User: The target is the VWFC domain of Bombyx mori hemocytin.

Target sequence: VACRHQDNVYKVGEKWKSPTDVCETYECAADGDGKLQRLAAVQRCDRHCQPGWKYVPAEADSGQCCGKCE

Starting minibinder: GPVLVAVIIEYGGKPATLYVLIDLDKNSKIETFYQYVYVKDKNGNITRQYLKLTVVKEKNKTTITVLMKDGNEFIIEIQNVSPKDA

Advisor: All structures and outcomes here are computed predictions, untested by experiment.

User: A binder variant has histidine in place of Gly13, histidine in place of Phe74 and arginine in place of Glu77. It binds about as well as the start: true or false?

Advisor: False; it is predicted to bind worse. Neither design has a reliable placement on the target, so contacts cannot explain the difference. The start remains the current lead.

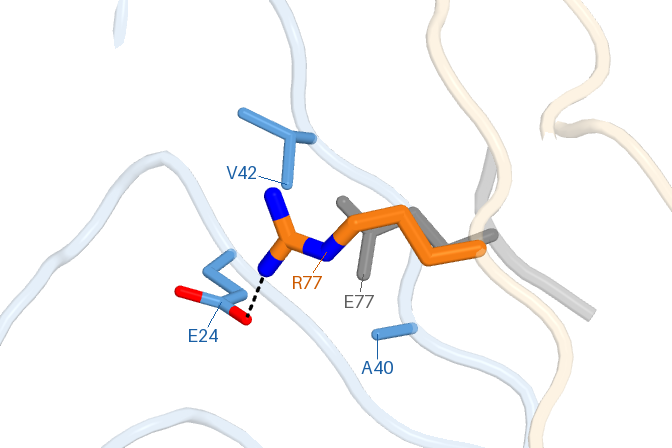
Arginine in place of Glu77, with the old side chain gray, the new one orange and target Glu24, Ala40 and Val42 blue. In every panel, a dashed line is a polar contact in that particular model; the discussion ignores those that don't recur across predictions.

User: Characterise the outcome of proline in place of Ile8, lysine in place of Glu77 and glutamate in place of Gln79.

Advisor: Greatly improved predicted binding, making this the current lead. A defined pose emerges. Pro8, in the binder's first strand, rests against target Lys15 and Thr25. In its sixth strand, Lys77 and Glu79 form backbone hydrogen bonds with target Ala40 and Arg38, respectively, as paired strands do. Glu79 also forms a salt bridge with that arginine. Matching charges plausibly helps, but no mutation can be credited alone.

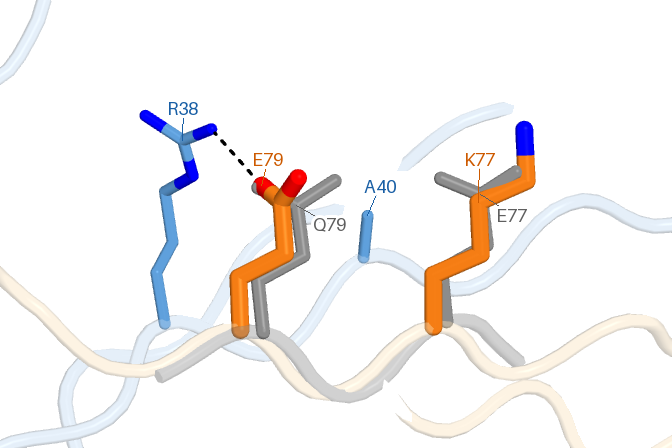
Lysine in place of Glu77 and glutamate in place of Gln79, with target Arg38 and Ala40.

User: Would proline in place of Glu10, tyrosine in place of Ala16 and phenylalanine in place of Glu79 tighten or loosen the grip?

Advisor: Loosen it sharply, by prediction, and the pose becomes uncertain. In the current lead, first-strand Glu10 hydrogen-bonds to target Gln43, Cys65 and Cys66, while second-strand Ala16 has no consistent contact. Removing the carboxylates of Glu10 and Glu79 may undo two attachment points at once.

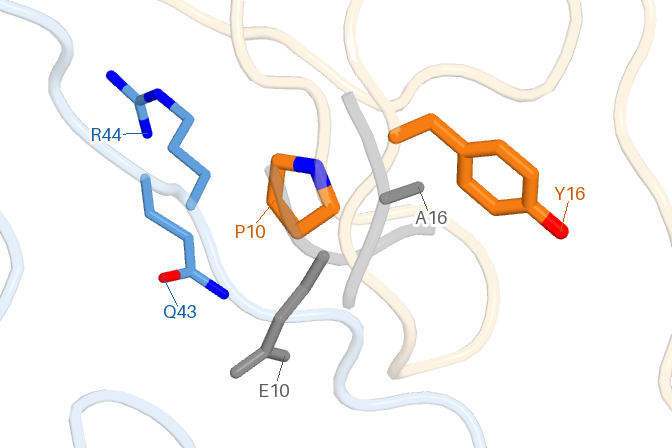
Proline in place of Glu10 and tyrosine in place of Ala16, with the old binder overlaid on the new pose beside target Gln43 and Arg44.

User: Summarise the consequence of phenylalanine in place of Ile76, glutamine in place of Glu79 and glutamine in place of Asn80.

Advisor: Reduced predicted binding, with no dependable pose. All three sit in the binder's sixth strand. Beforehand, Ile76 only grazes target Ala40 and Ala41, and Asn80 brushes target Leu36 and Gln37. Neutral glutamine cannot keep the salt bridge to target Arg38, but the added bulk at the other two positions could equally be responsible.

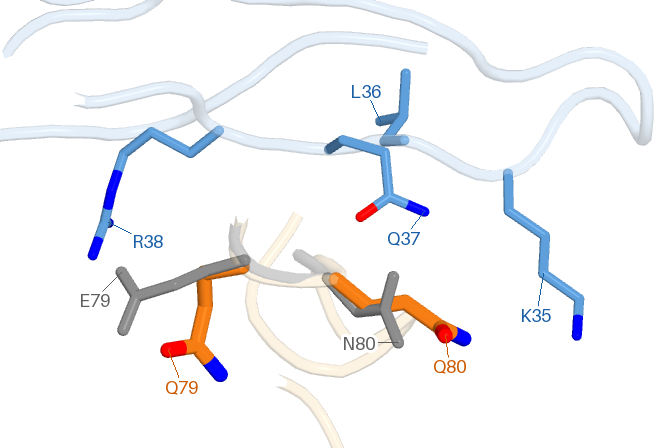
Glutamine in place of both Glu79 and Asn80, with target Lys35, Leu36, Gln37 and Arg38.

User: Should I prioritize proline in place of Glu73 when choosing binders to make?

Advisor: No; predicted binding falls steeply, and the binder has no clear placement. Its sixth-strand Glu73 holds target Arg44 through both a backbone hydrogen bond and a salt bridge. Proline lacks the charge and the backbone amide hydrogen, and fits poorly in strands, so it probably disrupts the pairing itself.

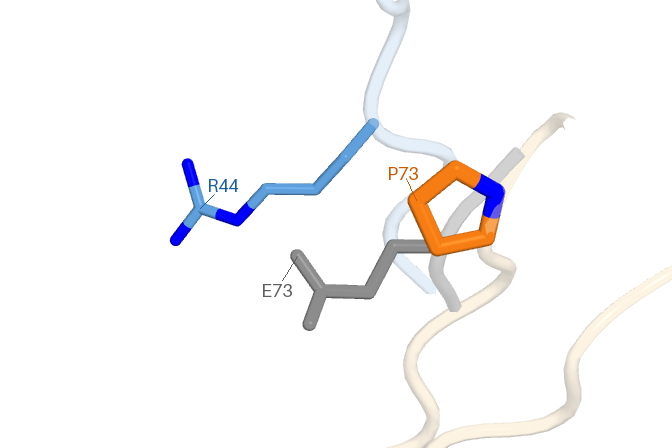
Proline in place of Glu73, with target Arg44.

User: A variant with leucine in place of Val81 and glutamine in place of Ala86 binds about as well as the current lead. True or false?

Advisor: False; it is predicted to bind far better and becomes the current lead. Both positions lie in the binder's terminal loop. Leu81 keeps valine's backbone bond to target Leu36 and its packing along Leu36, Gln37 and Arg38, while also reaching target Cys3. Gln86 settles against target Leu36, which alanine only skims. Longer side chains seem to cover this patch better, though their separate contributions are unknown.

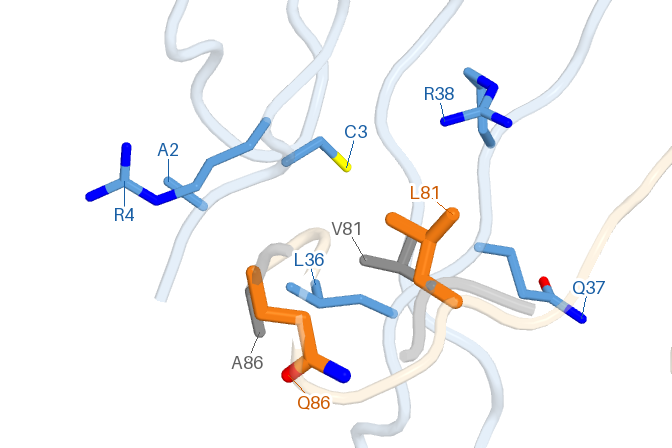
Leucine in place of Val81 and glutamine in place of Ala86, with target residues including Cys3, Leu36, Gln37 and Arg38.

User: Characterise the outcome of valine in place of Ile9, phenylalanine in place of Glu79 and valine in place of Leu81.

Advisor: Severely impaired binding is predicted. Binder Phe79 keeps the backbone bond and lies against target Arg38, but forfeits the salt bridge. Val81 falls short of target Cys3, while Val9, like isoleucine, hardly meets target Gln43. Binder Val7 and Ile78 also lose their packing against target Ala41 and Leu39, so the damage may be spread across the interface.

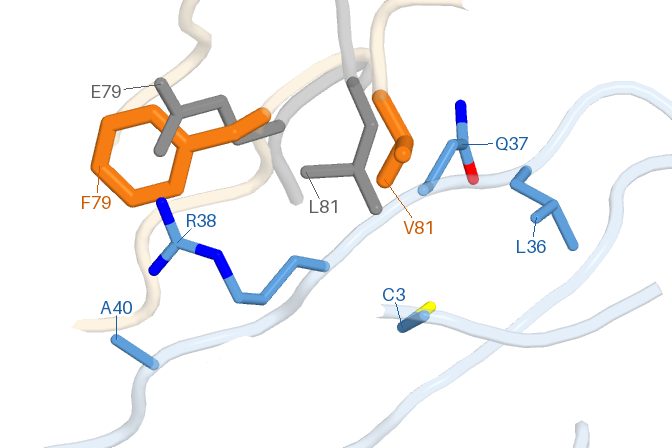
Valine in place of Leu81 and phenylalanine in place of Glu79, with target Cys3, Leu36, Gln37, Arg38 and Ala40.

User: Would alanine in place of Glu10, valine in place of Ile64 and alanine in place of Gln86 tighten or loosen the grip?

Advisor: Loosen it greatly, as modelled. Binder Glu10 hydrogen-bonds to target Gln43, Gln64 and the backbone of Cys65 and Cys66, whereas alanine merely brushes Gln43. Binder position 64 has no lasting contact either way, and Ala86 still meets target Leu36. Losing Glu10 is therefore the likeliest cause, although it is not changed alone.

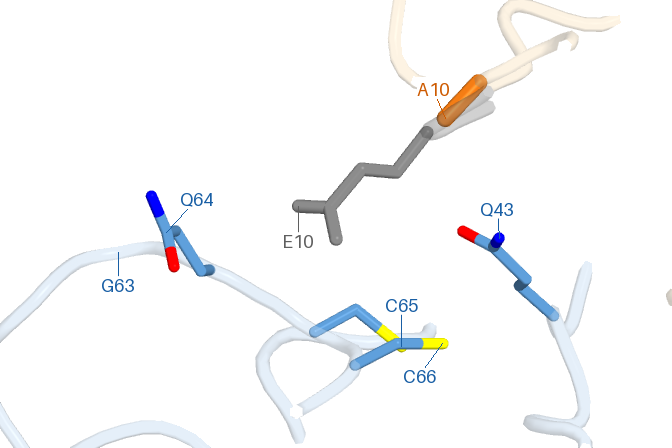
Alanine in place of Glu10, with target Gln43, Gly63, Gln64, Cys65 and Cys66.

User: Summarise the consequence of threonine in place of Glu73.

Advisor: Reduced predicted binding. Threonine suits a strand and preserves the backbone bond to target Arg44, but the salt bridge disappears. This suggests that the charge contributes beyond strand pairing, although other contacts also shift, including binder Pro8 losing its packing against target Lys15.

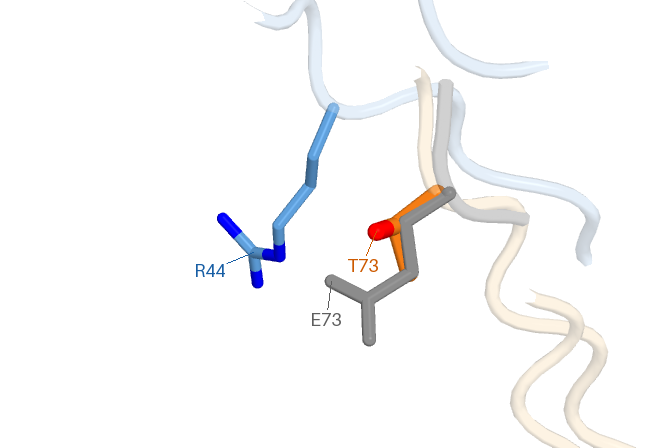
Threonine in place of Glu73, with target Arg44.

User: Should I prioritize glutamine in place of Pro8, histidine in place of Phe74 and glutamine in place of Glu79?

Advisor: No particular reason; predicted binding is about unchanged, so the current lead stays. Binder Gln8 gives up most of proline's packing, His74 lies against target Gln43 as phenylalanine does, and Gln79 keeps only the backbone bond to target Arg38. That salt bridge appears dispensable here, unless another mutation compensates.

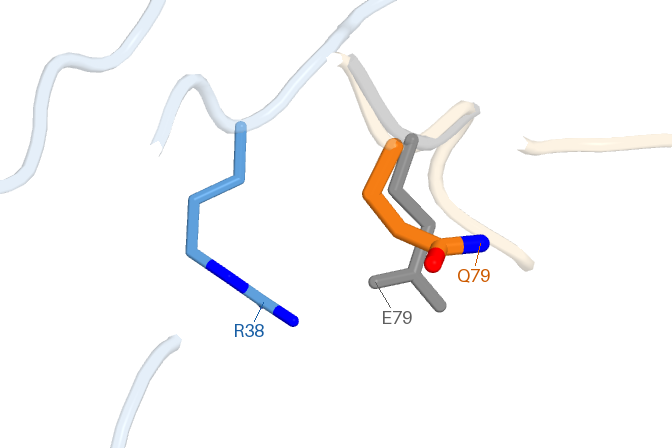
Glutamine in place of Glu79, with target Arg38.

User: With methionine in place of Gln86, the variant and the current lead bind about equally. True or false?

Advisor: True, according to the predictions, and Gln86 is retained. Both side chains lean on target Leu36, suggesting that this contact needs neither glutamine's amide nor a more hydrophobic replacement.

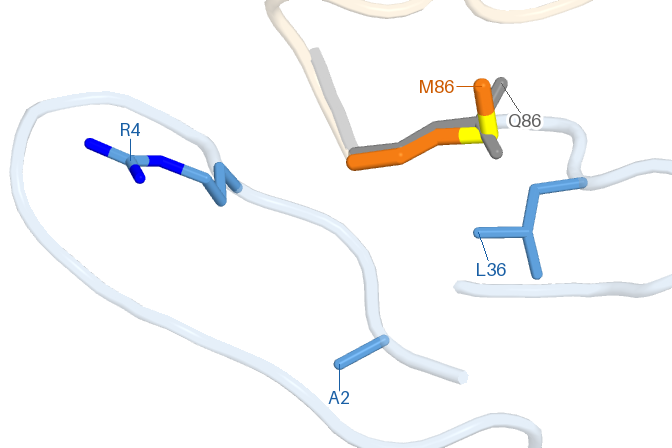
Methionine in place of Gln86, with target Ala2, Arg4 and Leu36.

User: Characterise the outcome of glutamine in place of Ala6.

Advisor: Essentially unchanged predicted binding, so alanine stays. In the binder's first strand, the Ala6 backbone hydrogen-bonds to target Lys15. Glutamine makes only glancing contact with target Lys15 and Glu27, so that bond seems to matter little.

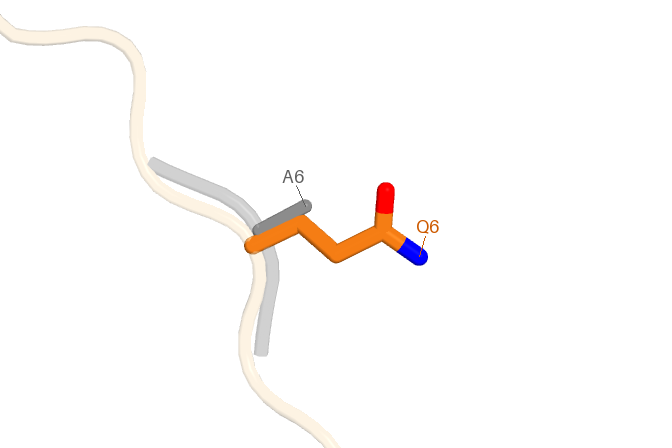
Glutamine in place of Ala6, with no target residue near enough to draw.

User: Would valine in place of Phe74 tighten or loosen the grip?

Advisor: It is predicted to tighten it, and this variant becomes the current lead. Both residues sit against target Gln43. Nearby, binder Asn72 switches its hydrogen bond from target Gln43 to the backbone of Asp46, but that also happens in variants that do not improve. Valine's preference for strands may help; the contacts alone do not explain the gain.

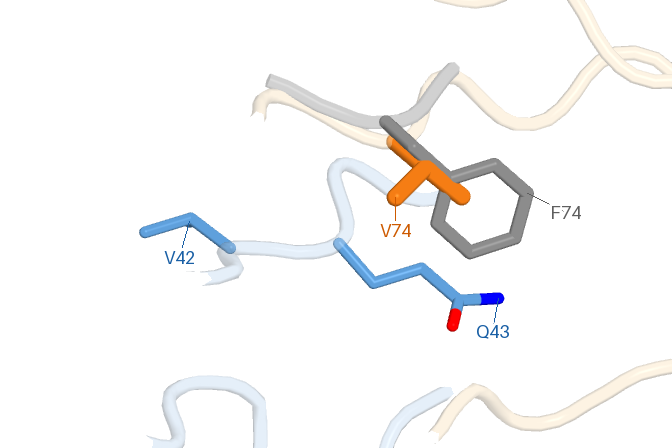
Valine in place of Phe74, with target Val42 and Gln43.

User: Summarise the consequence of tryptophan in place of Glu10, histidine in place of Val74 and aspartate in place of Ile78.

Advisor: Greatly reduced predicted binding, without a trustworthy pose. Tryptophan cannot reproduce glutamate's hydrogen bonding to the backbone of target Cys65 and Cys66. Histidine replaces the favorable valine, and aspartate puts a charge where binder Ile78 nestles against target Gln37 and Leu39. Any of these could contribute.

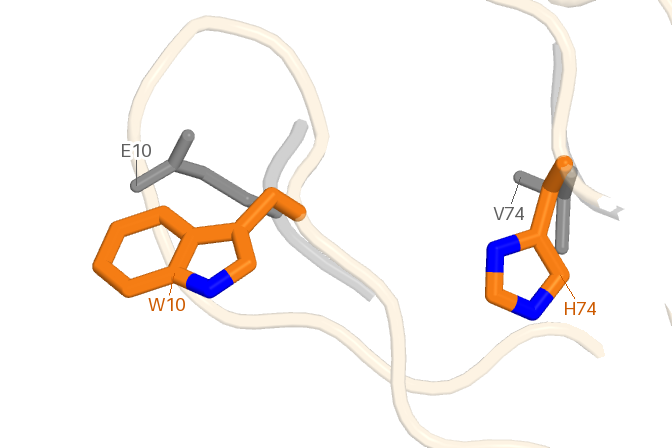
Tryptophan in place of Glu10 and histidine in place of Val74, with the old binder overlaid on the new pose and no target residue close enough to show.

User: Should I prioritize lysine in place of Leu67 and aspartate in place of Asn80?

Advisor: No particular reason; expected binding is about the same, and neither is carried forward. Binder position 67, in the fifth strand, makes no persistent contact. Asp80 keeps asparagine's hydrogen bond to target Gln37 and adds a salt bridge to target Lys35. Meanwhile, binder Glu73 loses its bridge to target Arg44, perhaps offsetting the addition.

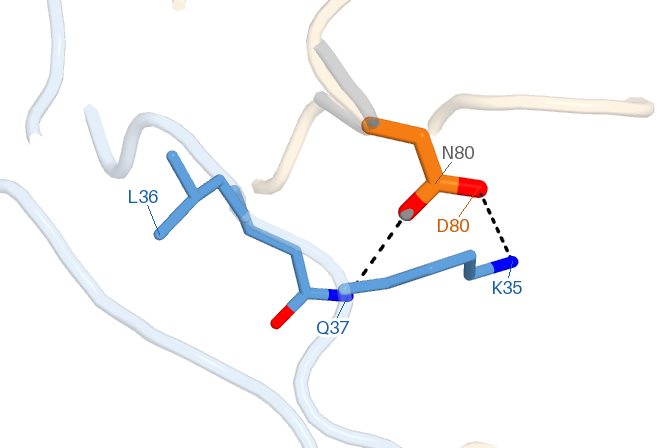
Aspartate in place of Asn80, with target Lys35, Leu36 and Gln37.

User: A variant with aspartate in place of each of Pro8, Glu10 and Asn43 binds about as well as the current lead. True or false?

Advisor: False; it is predicted to bind worse. Binder Asp8 trades packing against target Thr25 for a salt bridge to Lys15. The shorter Asp10 keeps its hydrogen bonds but loses packing against target Gln64 and Cys65. Binder loop position 43 has no stable contact either way, and Glu73 loses its bridge to target Arg44. The new charge pair apparently cannot cover these losses.

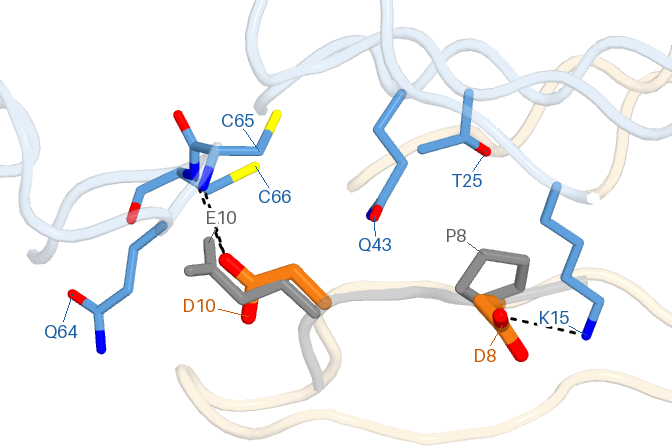
Aspartate in place of both Glu10 and Pro8, with target Lys15, Thr25, Gln43, Gln64, Cys65 and Cys66.

User: Which design ranks best overall, and what does this target want from a binder?

Advisor: The best carries Pro8, Val74, Lys77, Glu79, Leu81 and Gln86. It has a confidently modelled interface and is predicted to bind far better than the start.

Its sequence: GPVLVAVPIEYGGKPATLYVLIDLDKNSKIETFYQYVYVKDKNGNITRQYLKLTVVKEKNKTTITVLMKDGNEVIIKIENLSPKDQ

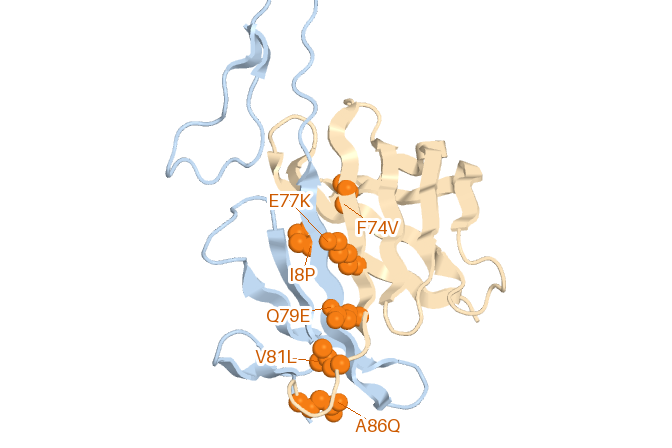
The whole final complex, with the target pale blue, the binder pale orange and side chains that differ from the start as orange spheres.

The predictions favor extended backbone pairing, with binder residues 73, 75, 77, 79 and 81 bonding to target Arg44, Val42, Ala40, Arg38 and Leu36, respectively. Along this stretch, they prefer glutamate at 73 opposite Arg44, and valine over phenylalanine at 74. Glutamate at 79 complements Arg38, although glutamine is tolerated in one combination.

At one end, the favored design offers hydrophobic packing, with Ile78 against target Leu39 and Leu81 reaching target Cys3. At the other, Glu10 supplies a carboxylate for the backbone of target Cys65 and Cys66, plus enough length to pack against that loop. Support for these three positions comes from combined mutations. Binder positions 6 and 86 look more forgiving.

The predictions argue against proline at 73, and against combinations that replace Glu10, shorten Leu81, put a charge at 78 or place phenylalanine at 79. They give no reason to add a salt bridge at the expense of existing contacts.